# Mutating a minibinder against a truncated hemoglobin

The target is a group 1 truncated hemoglobin from Pseudomonadota.

Target sequence: MKTAVSTSLTRRSVVALAVAAASTTVVATNNALAQEQAKPEKSLYERLGGVFAIAAVVDHFSDAIVKNPIVGQKSKNAQLRKWHTKNLERLPGLKFMRTLWVCDVSGGPLKFVATKPGTTPLGLEEAHRDLRISPAEFDEVAAELGRTLDHFKVPKAEKTEMLEAFAAHKGEVTAGYDKQG

Starting binder sequence: NLFDYLKWLLEEARESEGEDKEVYEKQILQFIKAMLDFAPDEELIELLKEAFPDPEDLEELAEMIRSKYPDDEEARYVLEAAVEEVRERKRRR

Modelled complex:
């Protein structure tokens, strides 16, 4: 349900819903994992270099996805192609939400908070269902993230932790692809 | 980049009211504080000057932090110092 009265209701509703859904999922998962495992003295957030480093990674990654031949503007997936050609004005908001999310899941002080109280949050499955992302397409996004982390010379341990956290959401992101009806 | 996010958040706060506006304002503070965990005050001041060549947005950010979050003295100081330096640069031109 979207209740905003602004002149940009549709665009703001999509951004607000993605923010709220990511915040709910991320906080619960990360707190449980961080509390159960013997952790290094520094959080993943600190080991990555904090908000400056994460924003740089997300910025580079997001731009690379737009141009990626499998999942970007030339994707064989019509929905991904449409998004990356007709929805690029939403990219700055998406980069912000991705940065906030990564800061939160990596153990940083930034918490992913819904920007519109009272709106119905969309989970990762709901946010990606209509894109019908295949497992191969998901794996290509993960590969692009891996290349981005290599570009910034992120050490192997931190790279592995990032990619594992990303991969944990594969089922939610690809749920629409395998749906038979 | 991060400073595009601050500009985006400021614009969203301007267009929002009530509880929604308060969320954006808190996110602005949290981003500034997260930057300060990894940049000394002087470094962040220089980055803010580069990102905000006109002082108007910085003045609004500084006033927001002063009025809404007065206990965060470091964030207030950094924003106010950046405002003054941008104003002085503009006066020289």
């Amino acid at each position: 349900m979207k209740t905003a009265v602004s002149t940009s209701l549709t665009r703001r509703s999509v951004v607000a819903l993605a923010v709220a859904a990511a915040s709910t999922t991320v906080v619960a998962t990360n707190n449980a994992l961080a509390q159960e495992q013997a952790k290094p003295e520094k959080s993943l957030y600190e080991r990555l270099g904090g908000v400056f480093a994460i924003a740089a990674v997300v910025d580079h990654f997001s731009d690379a996805i737009v141009k990626n031949p499998i999942v970007g503007q030339k994707s064989k997936n019509a929905q991904l192609r449409k998004w990356h050609t007709k929805n690029l004005e939403r990219l700055p908001g998406l980069k912000f939400m991705r940065t906030l999310w990564v800061c939160d899941v990596s153990g940083g002080p930034l918490k992913f908070v819904a920007t519109k109280p009272g709106t119905t949050p969309l989970g990762l499955e709901e946010a990606h269902r209509d894109l019908r992302i295949s497992p191969a397409e998901f794996d290509e996004v993960a590969a692009e993230l891996g290349r981005t982390l290599d570009h910034f010379k992120v050490p192997k341990a931190e790279k592995t932790e990032m990619l594992e956290a990303f991969a944990a959401h594969k089922g939610e992101v690809t749920a629409g692809y395998d749906k038979q009806g | 980049n991060l400073f595009d996010y601050l500009k985006w958040l400021l614009e969203e706060a301007r267009e929002s009211e009530g509880e929604d506006k308060e969320v954006y304002e808190k996110q602005i503070l949290q981003f500034i504080k997260a930057m300060l965990d990894f940049a000394p005050d002087e470094e962040l001041i220089e980055l803010l000057k580069e990102a905000f060549p006109d002082p108007e947005d910085l003045e609004e950010l500084a006033e927001m932090i002063r009025s809404k979050y007065p206990d965060d003295e470091e964030a207030r100081y950094v924003l106010e110092a950046a405002v003054e330096e941008v104003r002085e640069r503009k006066r020289r031109r």

All structures and binding effects here come from computation, not from measurement.

1. Q: Which way do Glu19Leu and Ala39Asn shift the binder's affinity? A: Downward; predicted affinity drops sharply. In the starting design, our baseline, Glu19 in helix 2 rests against target Pro117, and loop residue Ala39 meets target Phe52. The mutant has no reliable pose. A polar amide may be a poor neighbor for that aromatic ring, but either mutation could be responsible.

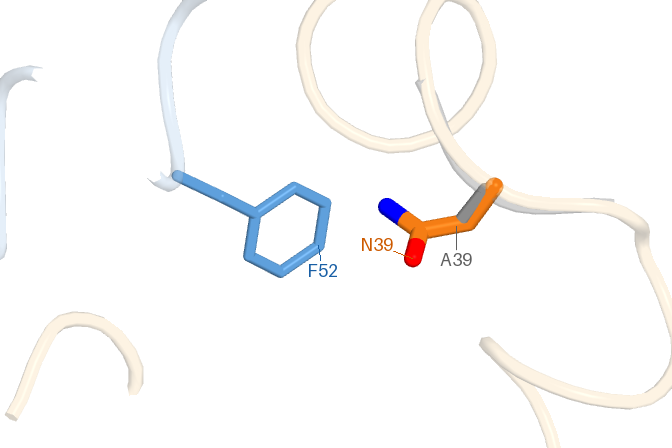
Ala39Asn near target Phe52, with the mutant laid onto the baseline pose, the old side chain gray, the new one orange and the target blue. Dashes in these pictures mark polar contacts in a single prediction; a bond that most other predictions lack is treated as absent in the text.

2. Q: Do Glu19Lys and Leu47Val reduce affinity for the target? A: Yes, computed affinity falls steeply. The first reverses the charge beside target Pro117, and the second shortens a helix 3 side chain that touches target Phe52. No convincing complex emerges. Both mutants so far remove Glu19, so it may matter, although neither changes it alone.

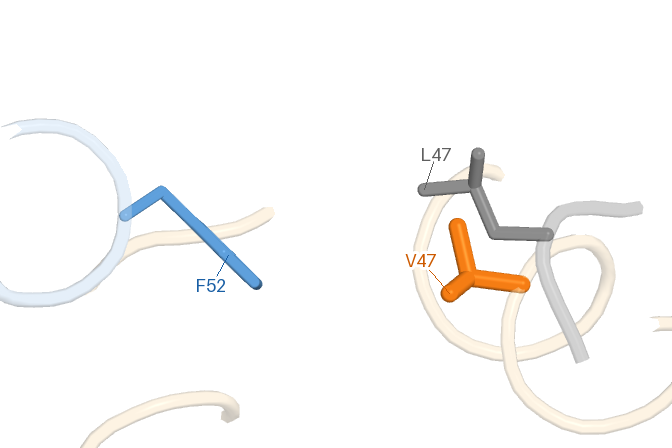
Leu47Val beside target Phe52.

3. Q: What is the verdict on Phe31Trp with Leu47Met? A: Detrimental to predicted binding. In the baseline, Phe31 in helix 2 lies against target Phe96 and Leu110, while Leu47 meets target Phe52. The mutant's placement is uncertain. Tryptophan may be too bulky for its spot, or flexible methionine may fit less snugly than leucine.

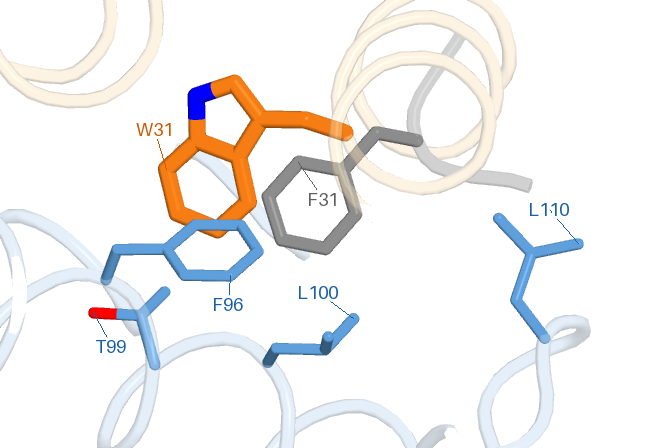
Phe31Trp among target Phe96, Thr99, Leu100 and Leu110.

4. Q: Would a mutant with Leu9Phe and Ala34Val bind better or worse than the baseline? A: Far worse, according to the prediction. Binder Leu9 in helix 1 contacts target Phe96, and Ala34 in helix 2 sits against target Val51 and Leu110. Both replacements are hydrophobic but larger, so crowding is plausible, though there is no dependable pose to confirm it.

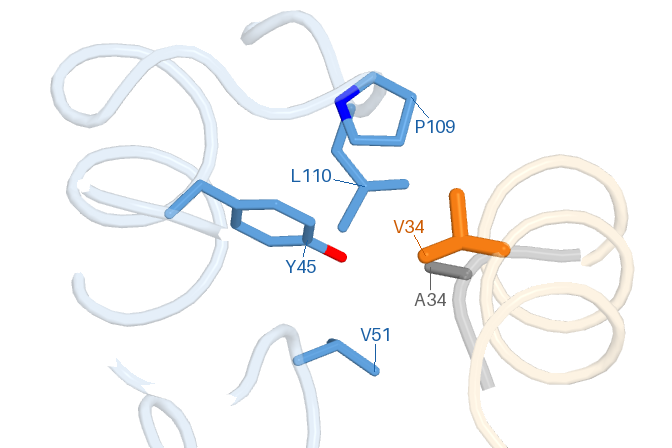
Ala34Val laid onto the baseline pose, with target Tyr45, Val51, Pro109 and Leu110.

5. Q: In which direction do Trp8Leu and Glu15Tyr move affinity? A: Downward; a large drop is expected. Both sit in helix 1, where Trp8 covers target Gly93 and Phe96 and Glu15 has no consistent target partner. The mutant cannot be placed with confidence. Glycine leaves backbone exposed for a broad ring to lie on, and leucine probably covers less of it, though the new tyrosine could also contribute.

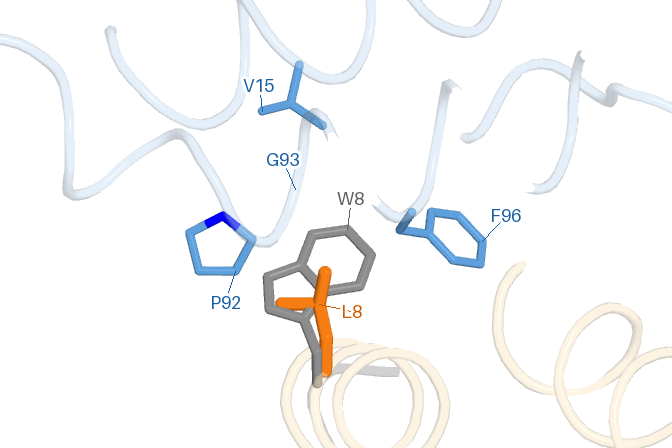
Trp8Leu laid onto the baseline pose, near target Pro92, Gly93 and Phe96.

6. Q: Do Leu2Val and Phe31Leu weaken binding? A: No, predicted affinity increases. In helix 1, Val2 keeps the contacts with target Val51 and Phe52 but gives up Ala55. Binder Leu31 only grazes target Val51, Phe96 and Leu110, whereas phenylalanine leaned on the latter two. These lighter contacts do not explain the gain, though smaller side chains might let the helices settle more comfortably. Both mutations enter the baseline.

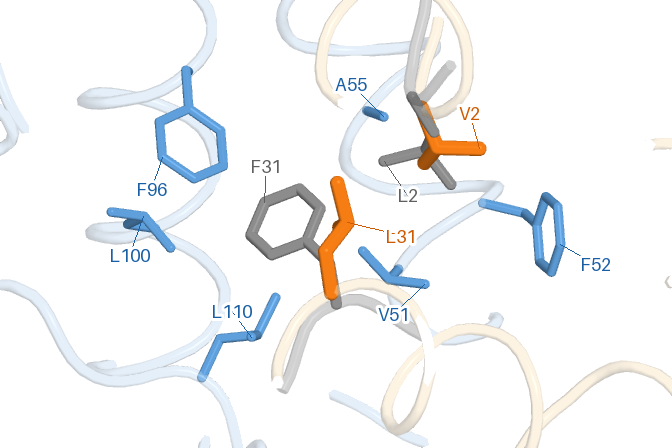
Leu2Val and Phe31Leu with target Val51, Phe52, Ala55, Phe96 and Leu110.

7. Q: What is the verdict on Leu9Gln with Val23Asn? A: Detrimental, as modelled. Binder Gln9 still meets target Phe96, but offers the ring a polar side chain in place of a greasy one. In helix 2, Asn23 brushes target Ala114, where Val23 had no lasting contact. Binder Tyr5 also loses a hydrogen bond to the backbone of target Lys95. The new amides may shed water without gaining good partners in return.

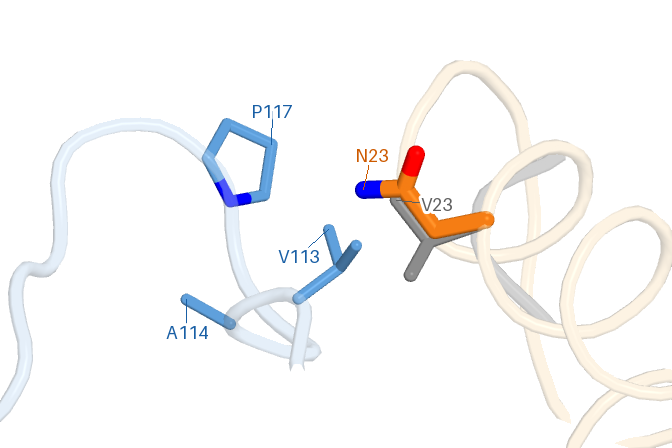
Val23Asn near target Val113, Ala114 and Pro117.

8. Q: Would Gln27Tyr with Ala39Met bind better or worse than the baseline? A: Better, the prediction says. In helix 2, Gln27 touched only target Phe96. Tyr27 also reaches target Leu100 and Val113 and hydrogen bonds to the Val113 backbone; a ring with a polar tip seems well suited to a hydrophobic patch bordered by a loop. Met39 keeps alanine's contact with target Phe52. Elsewhere, binder Gln30 gains a hydrogen bond to the target Lys111 backbone, Leu31 takes over from Ala34 against target Leu110, and Trp8 leaves target Pro92. Both mutations carry forward.

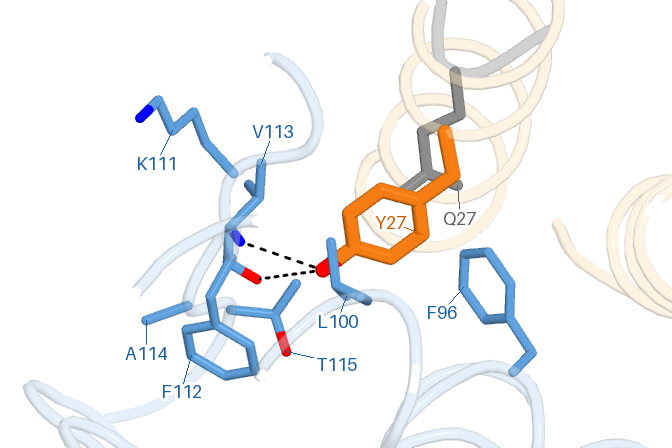
Gln27Tyr with target Phe96, Leu100 and the stretch from Lys111 to Thr115.

9. Q: Which way do Tyr5Asn and Asp20Asn push affinity? A: Downward; computed affinity is much lower. In helix 1, Tyr5 contacts target Ala55, Lys95, Phe96 and Thr99, hydrogen bonding to Thr99 and the Lys95 backbone. Asn5 retains only Phe96, and position 20 in helix 2 loses a faint contact with target Ser6. The binder shifts, bringing Trp8 onto target Pro92 and bonding its Asn1 backbone to target Asp59. Those gains apparently fail to offset what the pair gives up.

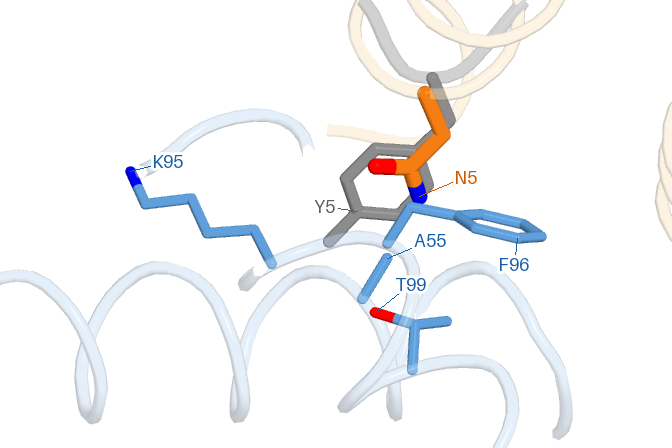
Tyr5Asn with target Ala55, Lys95, Phe96 and Thr99, the old binder laid onto the new pose.

10. Q: Do Glu12Gln and Tyr27Gln lower affinity? A: Yes, predicted affinity decreases greatly. Position 12 in helix 1 makes no regular target contact in either form. Returning to Gln27 keeps target Phe96 but forfeits Leu100, Val113 and the backbone hydrogen bond. The pose moves, and binder Gln30 lets go of target Leu110 and Lys111. This suggests that Tyr27 helps hold helix 2 against the target loop.

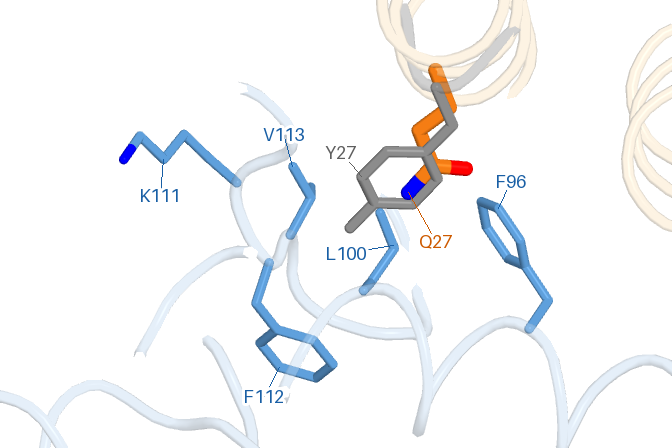
Tyr27Gln among target Phe96, Leu100, Lys111, Phe112 and Val113.

11. Q: What is the verdict on Asp20Glu with Tyr27Ser? A: Strongly detrimental to expected binding, with no trustworthy pose. Glutamate preserves the charge at a position that only skims target Ser6. Serine is the likelier cause: it has a hydroxyl, like tyrosine, but lacks the ring that covers target Phe96 and Leu100 and extends toward Val113.

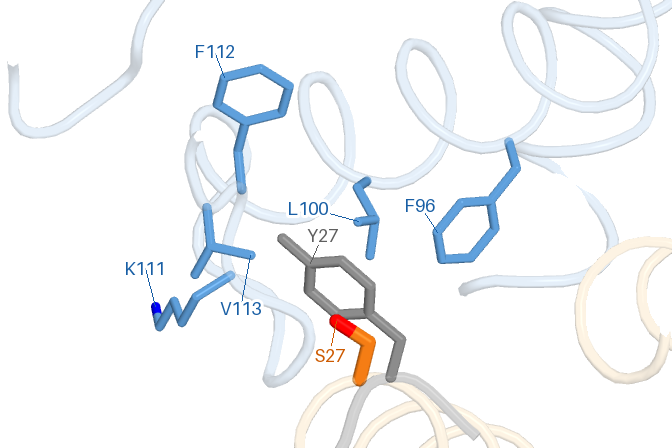
Tyr27Ser beside target Phe96, Leu100 and Val113.

12. Q: Would Tyr5Asp with Phe38Glu bind better or worse than the baseline? A: Far better, by prediction. Binder Asp5 keeps only target Phe96 and loses tyrosine's hydrogen bonds. In helix 2, Phe38 lay against target Tyr45, Gly49 and Gly50; Glu38 contacts target Tyr45 and Phe52 and hydrogen bonds to Tyr45 and the Val51 backbone. Target Val51 begins a helix, where free backbone NH groups typically welcome a carboxylate. As the pose shifts, the binder's Asn1 backbone bonds to target Asp59, Trp8 gains target Pro92, Leu31 leaves target Leu110, and Asp4 approaches the like-charged target Asp59. Mutant 9 shed the same tyrosine contacts and fared badly, so Glu38 is a plausible source of the gain, but it is never tested alone. Both mutations join the baseline.

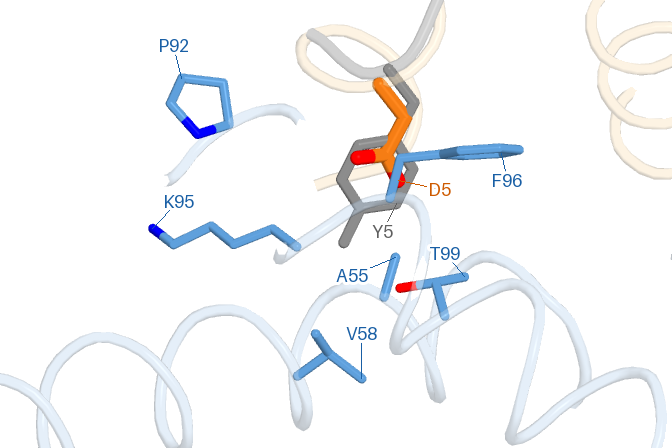
Tyr5Asp with target Ala55, Pro92, Lys95, Phe96 and Thr99.

13. Q: In which direction do Val2Ala and Asp5Gln shift affinity? A: Neither; predicted affinity is about the same. Binder Ala2 holds target Phe52 but loses Val51. The longer Gln5 adds target Lys95 and Thr99 to its Phe96 contact, with a hydrogen bond to Thr99. Gain and loss may cancel, or both may be minor. The baseline stays as it is.

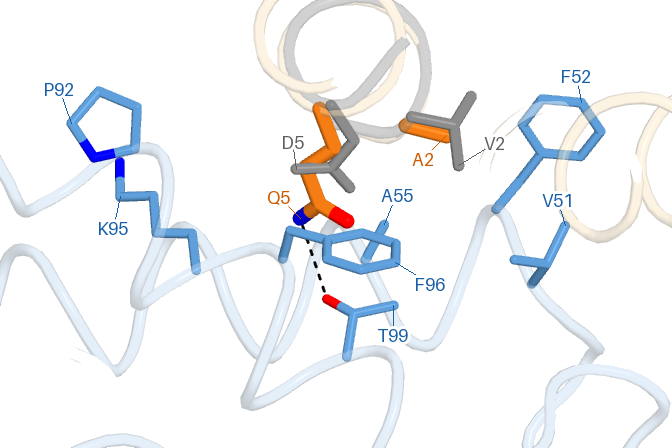
Asp5Gln and Val2Ala with target Val51, Phe52, Lys95, Phe96 and Thr99.

14. Q: Do Asn1Phe and Gln30Tyr reduce affinity? A: Yes, modelled affinity falls a long way. At the binder's tip, Asn1 bonds to target Asp59 through its backbone, which phenylalanine could in principle also do. In helix 2, Gln30 touches target Leu110 and bonds to the Lys111 backbone, an arrangement that a rigid ring may not reproduce. With the mutant's pose unresolved, the cause remains open.

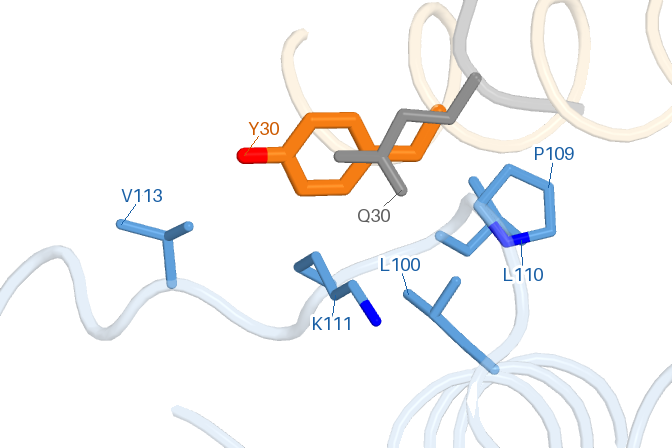
Gln30Tyr near target Pro109, Leu110, Lys111 and Val113.

15. Q: What is the verdict on Trp8Leu with Tyr27Leu? A: Highly detrimental to predicted binding. Binder Leu8 scarcely reaches target Pro92, Gly93 and Phe96, all of which tryptophan covered. Leu27 keeps target Leu100 but loses Phe96, Phe112, Val113 and the backbone hydrogen bond. Binder Asn1 and Gln30 also lose contacts, while Leu31 and Glu38 pick up target Leu110 and Gly50, respectively. Being hydrophobic seems not to be enough to replace this pair of broad rings.

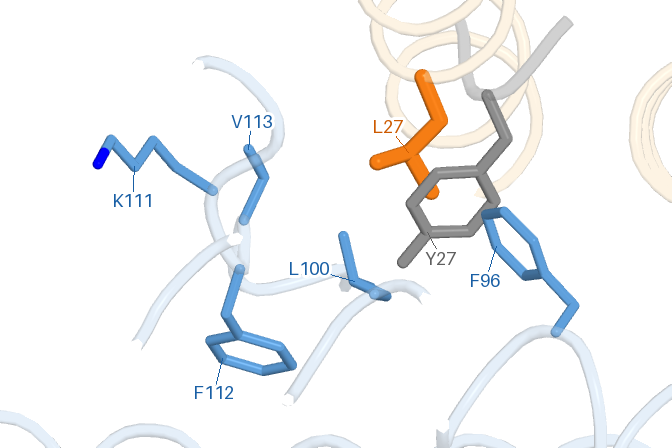
Tyr27Leu among target Phe96, Leu100, Phe112 and Val113.

The best design overall is mutant 12, which carries Leu2Val, Tyr5Asp, Gln27Tyr, Phe31Leu, Phe38Glu and Ala39Met. Its interface is modelled with confidence, and it is predicted to bind far better than the start.

Final sequence: NVFDDLKWLLEEARESEGEDKEVYEKYILQLIKAMLDEMPDEELIELLKEAFPDPEDLEELAEMIRSKYPDDEEARYVLEAAVEEVRERKRRR

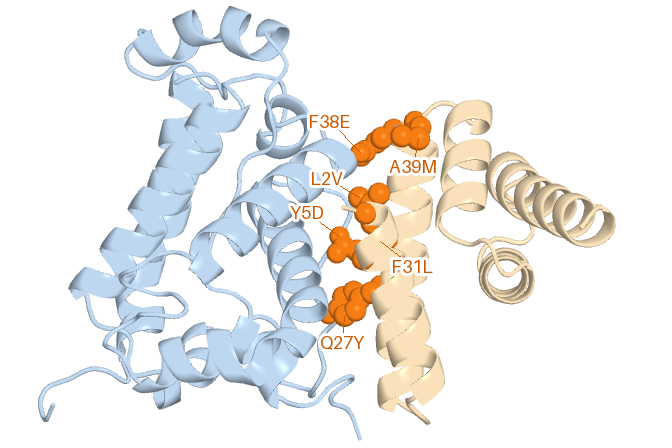
The whole final complex, with the target pale blue, the binder pale orange and side chains that differ from the start as orange spheres.

The predictions favor a binder that covers two hydrophobic patches and makes hydrogen bonds at their edges. Around target Phe96, that means binder Trp8, Leu9 and Tyr27, with Tyr27 and Gln30 bonding to the backbone of the neighboring target loop. Around target Val51 and Phe52, it means nonpolar side chains at binder positions 2, 3, 34, 35 and 39, with Glu38 accepting hydrogen bonds alongside. Smaller side chains are accommodated at positions 2 and 31, and position 5 can be aspartate or glutamine when Glu38 is present.

The predictions argue against removing the rings at binder positions 8 and 27, adding bulk at 9, 30, 31 or 34, putting polar amides at 9 or 39, and replacing Glu19, Asp20 or Leu47. Every mutant changes two residues, so these preferences are inferences, best supported for Tyr27, where each replacement accompanies a large predicted loss.